Sequence changes in a 73-residue minibinder against molybdopterin-guanine dinucleotide biosynthesis protein B

The binder covers a mixed surface of its target, molybdopterin-guanine dinucleotide biosynthesis protein B from Bacillaceae: one face of a helix with greasy and charged side chains, an exposed strand, and neighbouring loops. All structures and effects on binding described here are computed, presumably reasonable guesses, not measured results, and whether any design really binds is unknown.

Target sequence: MNVWQVVGYKNSGKTTLMEKWVKIASSEGYRVGTIKHHGHGGEPERRYATTDSERHERAGAVCVSVEGGGLLQIHARQSSWSLAQILSFYQLLPLDFVLVEGYKSERYPKVVMVRNEED

Starting binder sequence: SIMHKLLMELFELLIEEAEKAGDKKYAESLKKVLEKMKKEGEDPVIILGDENAEEVIEEAKKNGIKVVNAKSQ

The two are predicted to dock like this:
Amino acid sequence: MNVWQVVGYKNSGKTTLMEKWVKIASSEGYRVGTIKHHGHGGEPERRYATTDSERHERAGAVCVSVEGGGLLQIHARQSSWSLAQILSFYQLLPLDFVLVEGYKSERYPKVVMVRNEED
Amino acid sequence: SIMHKLLMELFELLIEEAEKAGDKKYAESLKKVLEKMKKEGEDPVIILGDENAEEVIEEAKKNGIKVVNAKSQ
Repeated sequence: MNVWQVVGYKNSGKTTLMEKWVKIASSEGYRVGTIKHHGHGGEPERRYATTDSERHERAGAVCVSVEGGGLLQIHARQSSWSLAQILSFYQLLPLDFVLVEGYKSERYPKVVMVRNEED
Repeated sequence: SIMHKLLMELFELLIEEAEKAGDKKYAESLKKVLEKMKKEGEDPVIILGDENAEEVIEEAKKNGIKVVNAKSQ
């Protein structure tokens, strides 16, 4: 599995570069997965959670999912997730490569954004 | 490789955007990185920027990772 990282400080243009890279690859027919490290602590936002899967989770399920129309949504909880664990999950998918935003300490080939942009 | 091809295409886009923005110094640095990628054929750490990359370069060297820098010192 081909894995590349994009790393850099907040507001260094990482997400924009990721988007451009995904767009180029996708436009050429490649199947791209992405992983982002949530660097602000706590849980990331849940934008597409369903009511039923939330009820399963509140009842104690540590992994809940919903599938419809070829879209799979998974929320999986454990004490921590390593990049290696997430990549192992991605190997079940027919991906050509994976782009990773963050995980600075990992040693995959990477693009490092050093541009300092003020807000 | 597929990734090498896509990375070159990404850099071509970045060069075009830098030129449109009038950032000729950055565009020239990106062109040098693109040329090095064509010659070496390895998957190095690539640094994009015009500021303070030296700490990143030293950390990469400590870890045995090859660095290609879009900014000359």

In the starting model, binder helix 1 lies against target helix residues Leu17, Lys20, Trp21, Ile24, Ala25 and Glu28, and also reaches Trp4, Tyr30 and Phe97. Binder strand 1 pairs through its backbone with target residues Lys110, Val112 and Val114. Binder helix 3 and the loop after it reach Arg107 and Val112. Each design below is compared with the current lead, which at first is the starting binder.

1. The first mutation is Lys5Ile, in binder helix 1. Lys5 forms a salt bridge with target Glu28. The outcome of Lys5Ile is predicted to be no real change in binding to the target, and the current lead stays. Ile5 has no steady target contact in the model. An uncharged side chain cannot replace the salt bridge, so this charge pair probably contributes little by itself.

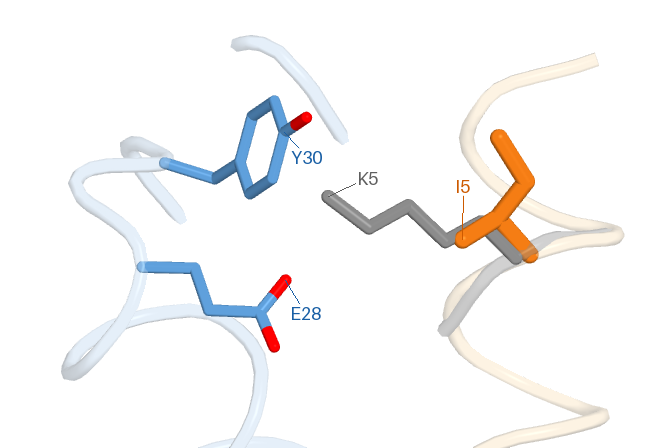
Figure 1. Close-up of Lys5Ile near target residues Glu28 and Tyr30, with the old side chain in gray, the new one in orange and target residues in blue. These views use one predicted model apiece and draw its polar contacts as dashes; the description keeps to bonds found in a majority of the models.

2. The next mutation, Asp50Ala, is in the binder loop after strand 1, where Asp50 sits at the margin of contact with target Arg115. For this binder, Asp50Ala is predicted to be binding-neutral, and the current lead is retained. Ala50 is equally marginal, now beside target Val114. With so little contact before or after, a small effect is unsurprising.

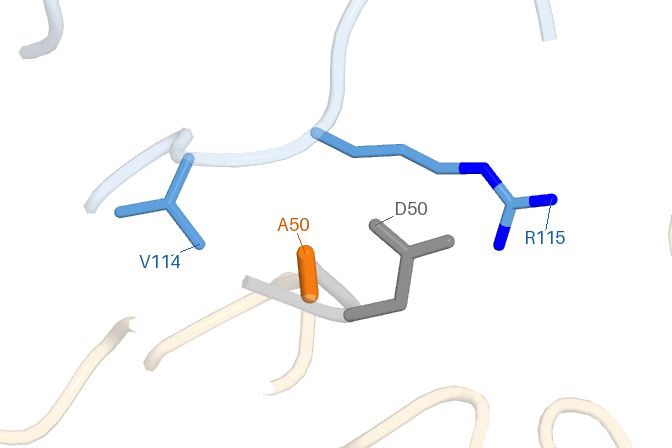
Figure 2. Close-up of Asp50Ala near target residues Val114 and Arg115.

3. This design combines Glu17Gln + Leu48Lys + Asn63Leu. In helix 1, Glu17 contacts target Lys20 and forms a salt bridge with it. In strand 1, Leu48 packs against target Leu17, Val111 and Met113, while its backbone pairs with Val112 and Val114. In helix 3, Asn63 contacts and hydrogen-bonds to target Arg107. If all three mutations are made, binding to the target is likely to be much poorer, so the current lead is unchanged. The model no longer places the binder reliably, so no new contacts can be read. A charged lysine in place of a leucine among hydrophobic residues is one plausible contributor, but the three effects cannot be separated.

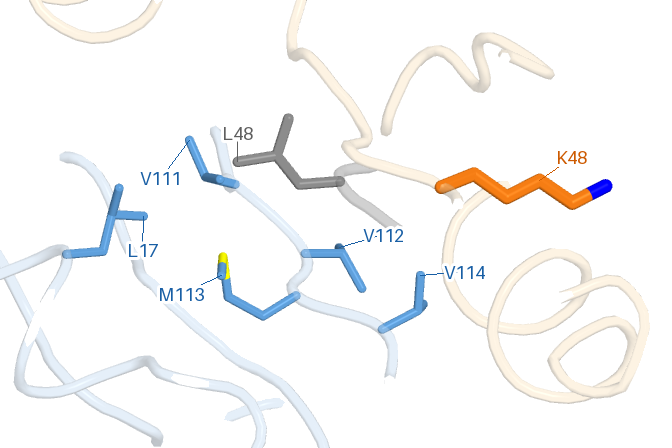
Figure 3. Close-up of Leu48Lys near target residues Leu17, Val111, Val112, Met113 and Val114.

4. Lys5Arg + Leu14Asp changes two helix 1 positions. Lys5 again starts with its salt bridge to target Glu28, and Leu14 packs against target Leu17. Flag on Lys5Arg + Leu14Asp: possible no-op for affinity, as predicted, and the current lead stays. Arg5 keeps the salt bridge, and Asp14 forms a new one with target Lys20. Met3 gains contact with target Leu99, and Leu6 with Ile24 and Glu28, while Leu13 loses Lys20. The new opposite-charge pair may offset the lost leucine packing.

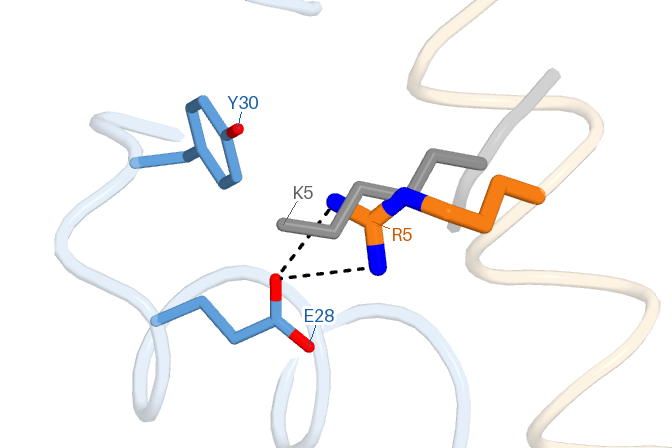
Figure 4. Close-up of Lys5Arg near target residues Glu28 and Tyr30.

5. Glu9Arg + Val45Asp + Gly49Tyr spans helix 1, strand 1 and the following loop. Glu9 packs against target Ile24 but lies near the like-charged Glu28. Val45 contacts target Lys110, and Gly49 is at the edge of contact with Val114 and Arg115. So here's the deal with this variant: it is predicted to bind the target worse, and the current lead is kept. Arg9 keeps Ile24 and gains a salt bridge with Glu28, and Tyr49 packs against Val114. Asp45, however, has no steady contact, and the model loses Lys5–Glu28, Asp43–Pro109 and Ile47–Val114. The new charge pair at Glu28 seems largely to replace the old one, though no single mutation can be blamed.

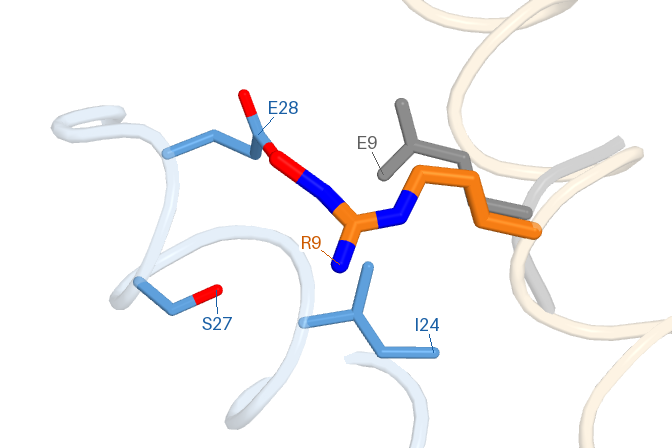
Figure 5. Close-up of Glu9Arg near target residues Ile24, Ser27 and Glu28.

6. Leu6Asp is a single mutation in helix 1. Leu6 packs against target Ala25, Tyr30 and Phe97. The outcome of Leu6Asp is predicted to be a large loss of binding to the target, and the current lead stands. The variant has no reliable modelled placement, so its contacts cannot be described. The likely reason is polarity: a charged aspartate is a poor substitute for leucine in a hydrophobic, partly aromatic pocket.

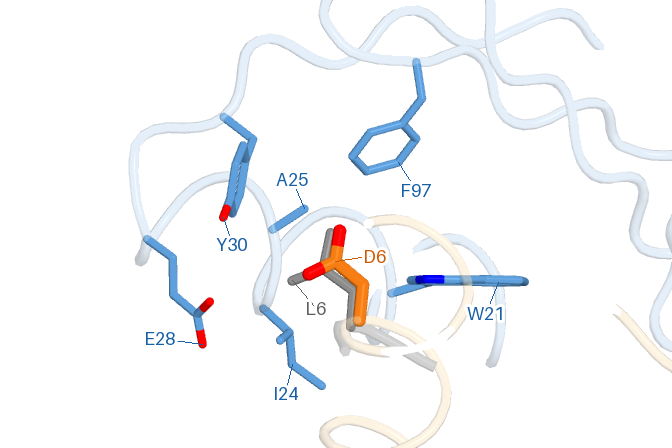
Figure 6. Close-up of Leu6Asp, with the variant laid onto the earlier design's pose, near target residues Trp21, Ile24, Ala25, Glu28, Tyr30 and Phe97.

7. Leu13Tyr + Asp43Asn pairs a helix 1 mutation with one in the loop before strand 1. Leu13 packs against target Lys20 and Ile24, and Asp43 contacts Trp4 and Pro109. For this binder, Leu13Tyr + Asp43Asn is predicted to hinder binding, and the current lead is not replaced. Tyr13 keeps both of its target neighbours, whereas Asn43 keeps Pro109 but loses Trp4. That lost contact may matter, although the larger side chain at position 13 could also contribute.

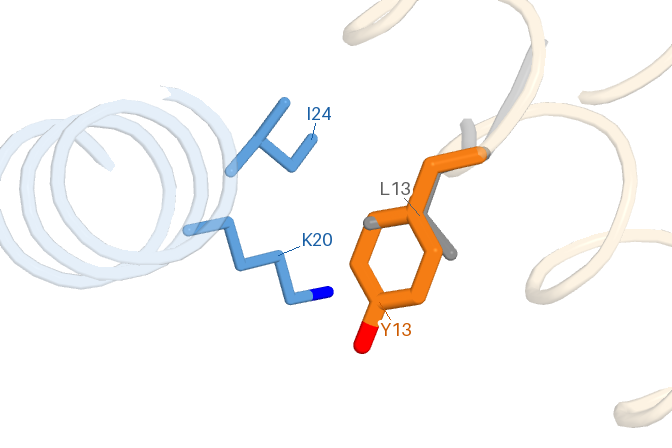
Figure 7. Close-up of Leu13Tyr near target residues Lys20 and Ile24.

8. Glu42Asp lies in the loop before strand 1. Glu42 has no steady target contact. If Glu42Asp is made, binding to the target is likely to be better, and this design becomes the current lead. Asp42 also has no steady target contact. The mutation keeps the negative charge and shortens the side chain, but the contacts do not explain the predicted gain.

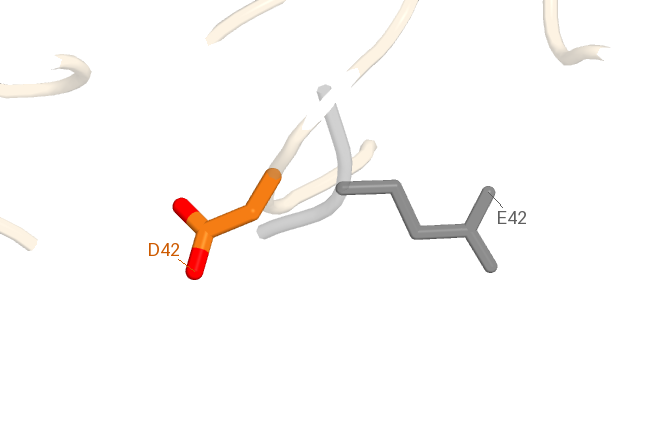
Figure 8. Close-up of Glu42Asp, with no target residue close enough to be drawn.

9. Leu13Ile + Leu14Tyr + Tyr26His is built on the Glu42Asp lead. In helix 1, Leu13 packs against target Lys20 and Leu14 against Leu17. In helix 2, Tyr26 packs against target Arg115. Flag on this combination: possible large affinity loss, as predicted, so the current lead remains. Ile13 now contacts Ile24, and Tyr14 reaches both Leu17 and Lys20. His26 has no steady contact, and the Asp23 salt bridge with Arg115 disappears, although Glu51 gains contact with that residue. Weaker engagement of Arg115 may contribute, but the mutations are not isolated.

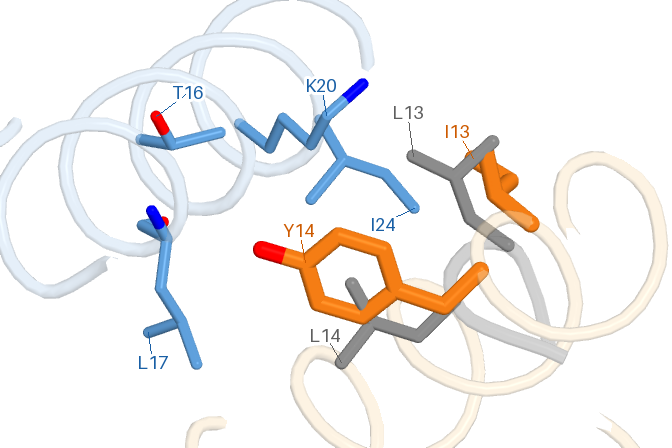
Figure 9. Close-up of Leu14Tyr and Leu13Ile near target residues Thr16, Leu17, Lys20 and Ile24.

10. Lys5Asp + Glu9Arg + Glu51Leu changes two helix 1 positions and one loop position. Lys5 has its salt bridge with target Glu28. Glu9 packs against Ile24, close to the like charge of Glu28, and Glu51 hydrogen-bonds to target Asn116. So here's the deal with this variant: it is predicted to bind the target far worse, and the current lead is unchanged. No dependable placement emerges from the model. Lys5Asp puts a negative charge where a positive one faced Glu28, a plausible source of repulsion, but the shares of the three mutations are unknown.

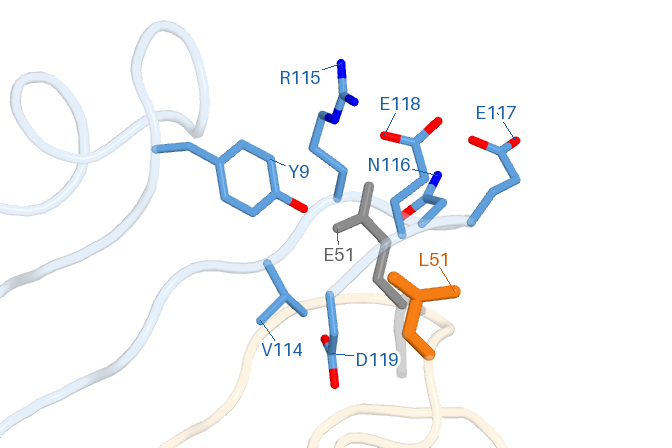
Figure 10. Close-up of Glu51Leu near target residues Tyr9, Val114, Arg115, Asn116, Glu117, Glu118 and Asp119.

11. Leu7Phe + Leu13Phe + Asp23Glu enlarges two helix 1 side chains and lengthens one in the next loop. Leu7 packs against target Trp4 and Trp21, Leu13 against Lys20, and Asp23 forms a salt bridge with Arg115. The outcome of this combination is predicted to be a large loss of binding to the target, and the current lead is retained. The modelled placement is too uncertain to give contacts. Phenylalanine is hydrophobic like leucine but bulkier, so crowding is a possible reason.

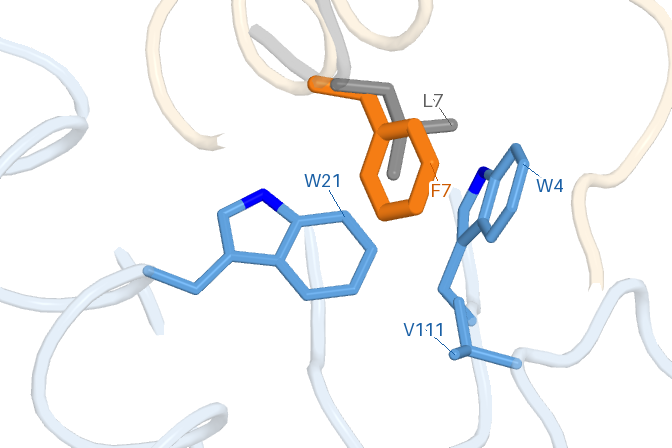
Figure 11. Close-up of Leu7Phe near target residues Trp4, Trp21 and Val111.

12. Ile46Ala + Leu48Gln + Gly49Phe falls in strand 1 and the adjoining loop. Ile46 packs against target Trp4 and Val111, and its backbone pairs with Lys110 and Val112. Leu48 packs against Val111 and Met113, with backbone pairing to Val112 and Val114. Gly49 only skims Val114 and Arg115. For this binder, the combination is predicted to hinder binding strongly, and the current lead stays. The model offers no trustworthy new contacts. Ala46 has less hydrophobic surface and Gln48 is polar, so weaker strand packing is a reasonable inference, with Phe49 as a further unknown.

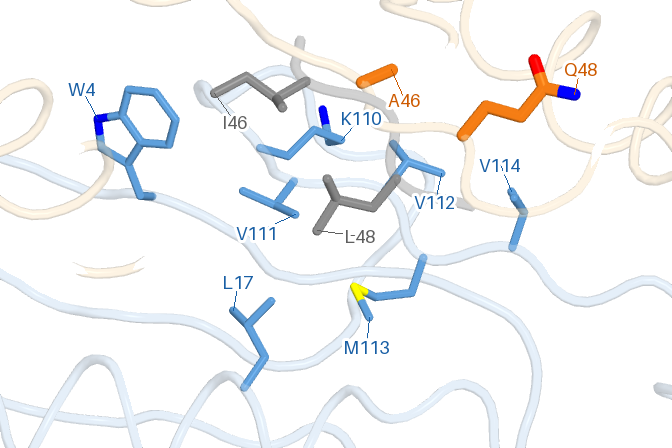
Figure 12. Close-up of Leu48Gln and Ile46Ala near target residues Trp4, Leu17, Lys110, Val111, Val112, Met113 and Val114.

13. Met3Pro + Ile46Val joins a mutation near the start of helix 1 to one in strand 1. Met3 packs against target Asn2, Trp4, Trp21 and Phe97. Ile46 packs against Trp4 and Val111 and pairs with Lys110 and Val112. If both mutations are made, binding to the target is likely to be better, and this design becomes the current lead. Pro3 keeps Asn2, Trp4 and Phe97, and its backbone hydrogen-bonds to Trp21. Val46 preserves every listed contact of Ile46. His4 gains Trp4 and Leu7 gains Val111, while the Glu9–Ile24, Leu13–Lys20 and Asp23–Arg115 contacts are lost. Added contact around Trp4 may help, but the gain cannot be assigned to either mutation.

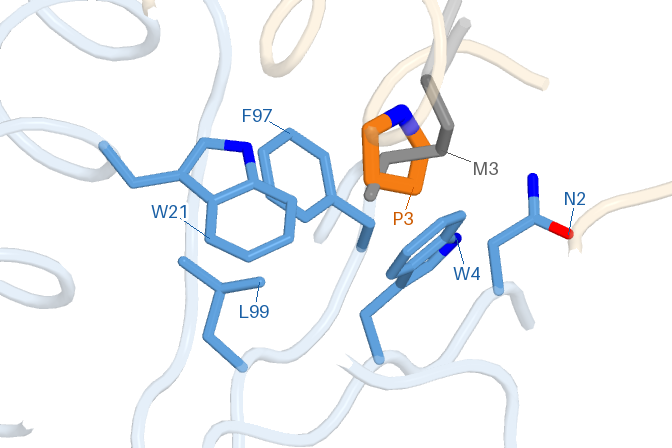
Figure 13. Close-up of Met3Pro near target residues Asn2, Trp4, Trp21, Phe97 and Leu99.

14. Lys5Arg + Leu10Val + Glu51Gly starts from that lead. In helix 1, Lys5 now hydrogen-bonds to target Tyr30, and Leu10 packs against Leu17, Lys20, Trp21 and Ile24. In the loop, Glu51 is only just within reach of Val114. Flag on this combination: possible affinity gain, as predicted, and it becomes the current lead. Arg5 keeps the Tyr30 hydrogen bond and adds a salt bridge with Glu28. Val10 gives up Leu17 but keeps the other three residues, and the Gly51 backbone pairs with that of Arg115. Glu9 gains Ile24, and Leu14 gains Lys20. The added polar contacts may outweigh the smaller side chain at position 10, though the contributions are not separated.

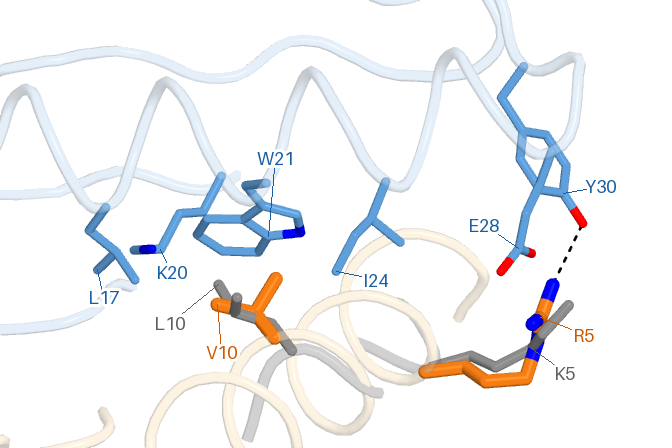
Figure 14. Close-up of Leu10Val and Lys5Arg near target residues Leu17, Lys20, Trp21, Ile24, Glu28 and Tyr30.

15. Leu7Phe + Lys25Leu modifies helix 1 and helix 2. Leu7 packs against target Trp4, Trp21 and Val111, and Lys25 has no steady target contact. So here's the deal with this variant: it is predicted to bind the target far worse, and the current lead is kept. Its placement cannot be modelled with confidence. The extra bulk of Phe7 may not fit beside the two tryptophans, but Lys25Leu clouds the comparison.

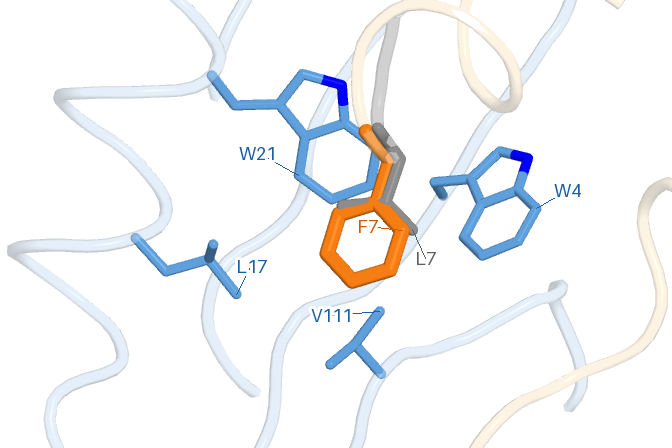
Figure 15. Close-up of Leu7Phe near target residues Trp4, Leu17, Trp21 and Val111.

16. Asn63Glu is a single mutation in helix 3, where Asn63 packs against target Arg107. The outcome of Asn63Glu is predicted to be a large loss of binding to the target, so the current lead stays. Glu63 still contacts Arg107 and adds a salt bridge. Elsewhere, the Asp43 hydrogen bond to Trp4 and the Gly51 backbone pairing with Arg115 are lost. The local contacts do not explain the decline, and the distant losses may be part of it.

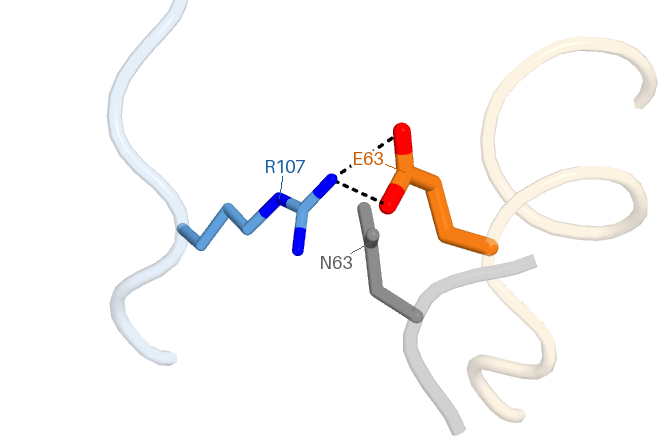
Figure 16. Close-up of Asn63Glu near target residue Arg107.

17. Asn52Tyr is a single mutation in the loop after strand 1, where Asn52 has slight contact with target Val114. For this binder, Asn52Tyr is predicted to hinder binding strongly, and the current lead is unchanged. Tyr52 finds no steady target contact, and neighbouring Gly51 loses its backbone hydrogen bond with Arg115. The much larger side chain may disturb this loop without gaining contacts in return.

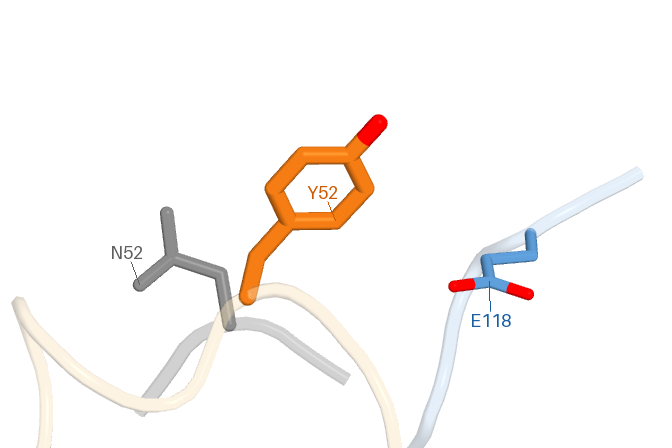
Figure 17. Close-up of Asn52Tyr, with the old binder laid onto the new pose, near target residue Glu118.

18. Ile2Phe + Leu14Lys + Asp50Glu changes two helix 1 positions and one loop position. Ile2 packs against target Tyr30 and Phe97, Leu14 against Lys20, and Asp50 lies at the fringe of Val114, Arg115, Asn116 and Glu117. If all three mutations are made, binding to the target is likely to be much poorer, and the current lead remains. Phe2 keeps both aromatic neighbours and adds Asp96. Lys14 still touches Lys20, while Glu50 remains peripheral. Asp43 loses its contact and hydrogen bond with Trp4. Like charges at Lys14 and Lys20 may contribute, but the combination hides individual effects.

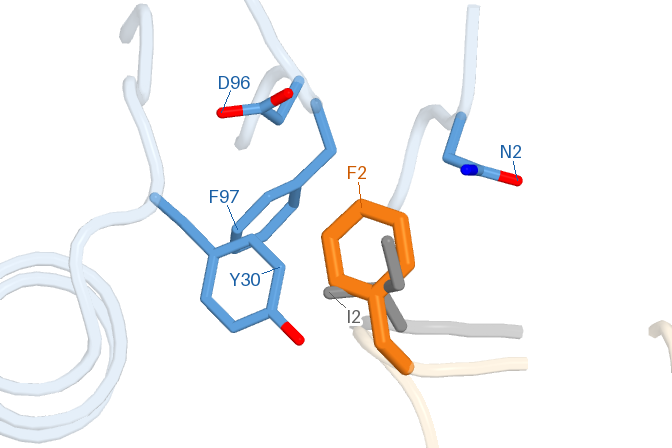
Figure 18. Close-up of Ile2Phe near target residues Asn2, Tyr30, Asp96 and Phe97.

19. Val46Ile + Asp50Pro returns strand position 46 to isoleucine and alters the loop. Val46 packs against target Trp4 and Val111 and pairs with Lys110 and Val112. Asp50 is in marginal contact with Val114, Arg115, Asn116 and Glu117. Flag on Val46Ile + Asp50Pro: possible affinity loss, as predicted, and the current lead stands. Ile46 retains all the contacts of Val46, and Pro50 packs against Asn116. Asp43 again loses its contact and hydrogen bond with Trp4. That loss may matter, but its cause is not isolated.

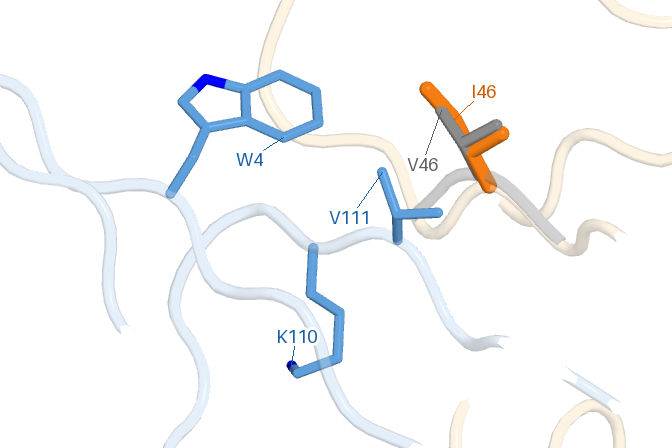
Figure 19. Close-up of Val46Ile near target residues Trp4, Lys110 and Val111.

The best design overall is therefore the lead from paragraph 14, which carries Met3Pro, Lys5Arg, Leu10Val, Glu42Asp, Ile46Val and Glu51Gly. Its predicted improvement over the starting binder is large.

Final binder sequence: SIPHRLLMEVFELLIEEAEKAGDKKYAESLKKVLEKMKKEGDDPVVILGDGNAEEVIEEAKKNGIKVVNAKSQ

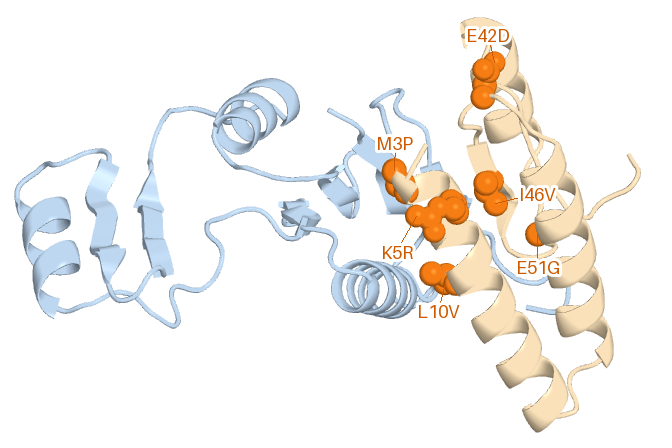
Figure 20. The whole final complex, with the target in pale blue, the binder in pale orange and the side chains that differ from the start as orange spheres.

What this target wants from a binder

The predictions favor a hydrophobic helix 1 face against the target's Trp4, Trp21, Ile24, Ala25, Tyr30 and Phe97. Leu6 is the clearest case, since aspartate there alone brings a large predicted loss. Leucine looks preferable to phenylalanine at position 7, although both tests included other mutations. Position 10 accepts valine within an improved combination.

Near Glu28, a positive side chain at position 5 is a sensible choice, but isoleucine is predicted to be neutral, so the charge is not essential. Aspartate there is best avoided, with the caution that it was tested only in company. Near Lys20, position 14 tolerates aspartate alongside Lys5Arg, while lysine appears in a much poorer combination.

Along strand 1, the predictions favor backbone pairing with target residues 110 to 114, a branched hydrophobic residue at position 46 and leucine at position 48. Polar or charged replacements at 48 occur only in much poorer combinations. Asp43 is worth keeping near Trp4, since that contact is missing from several weaker designs. In the next loop, Gly51 can pair with Arg115, and a bulky tyrosine at position 52 is best avoided. Asn63 should stay opposite Arg107: glutamate is predicted to be much worse despite its added salt bridge. A new contact is therefore no guarantee of a better design, and the Glu42Asp gain shows that contacts do not account for everything.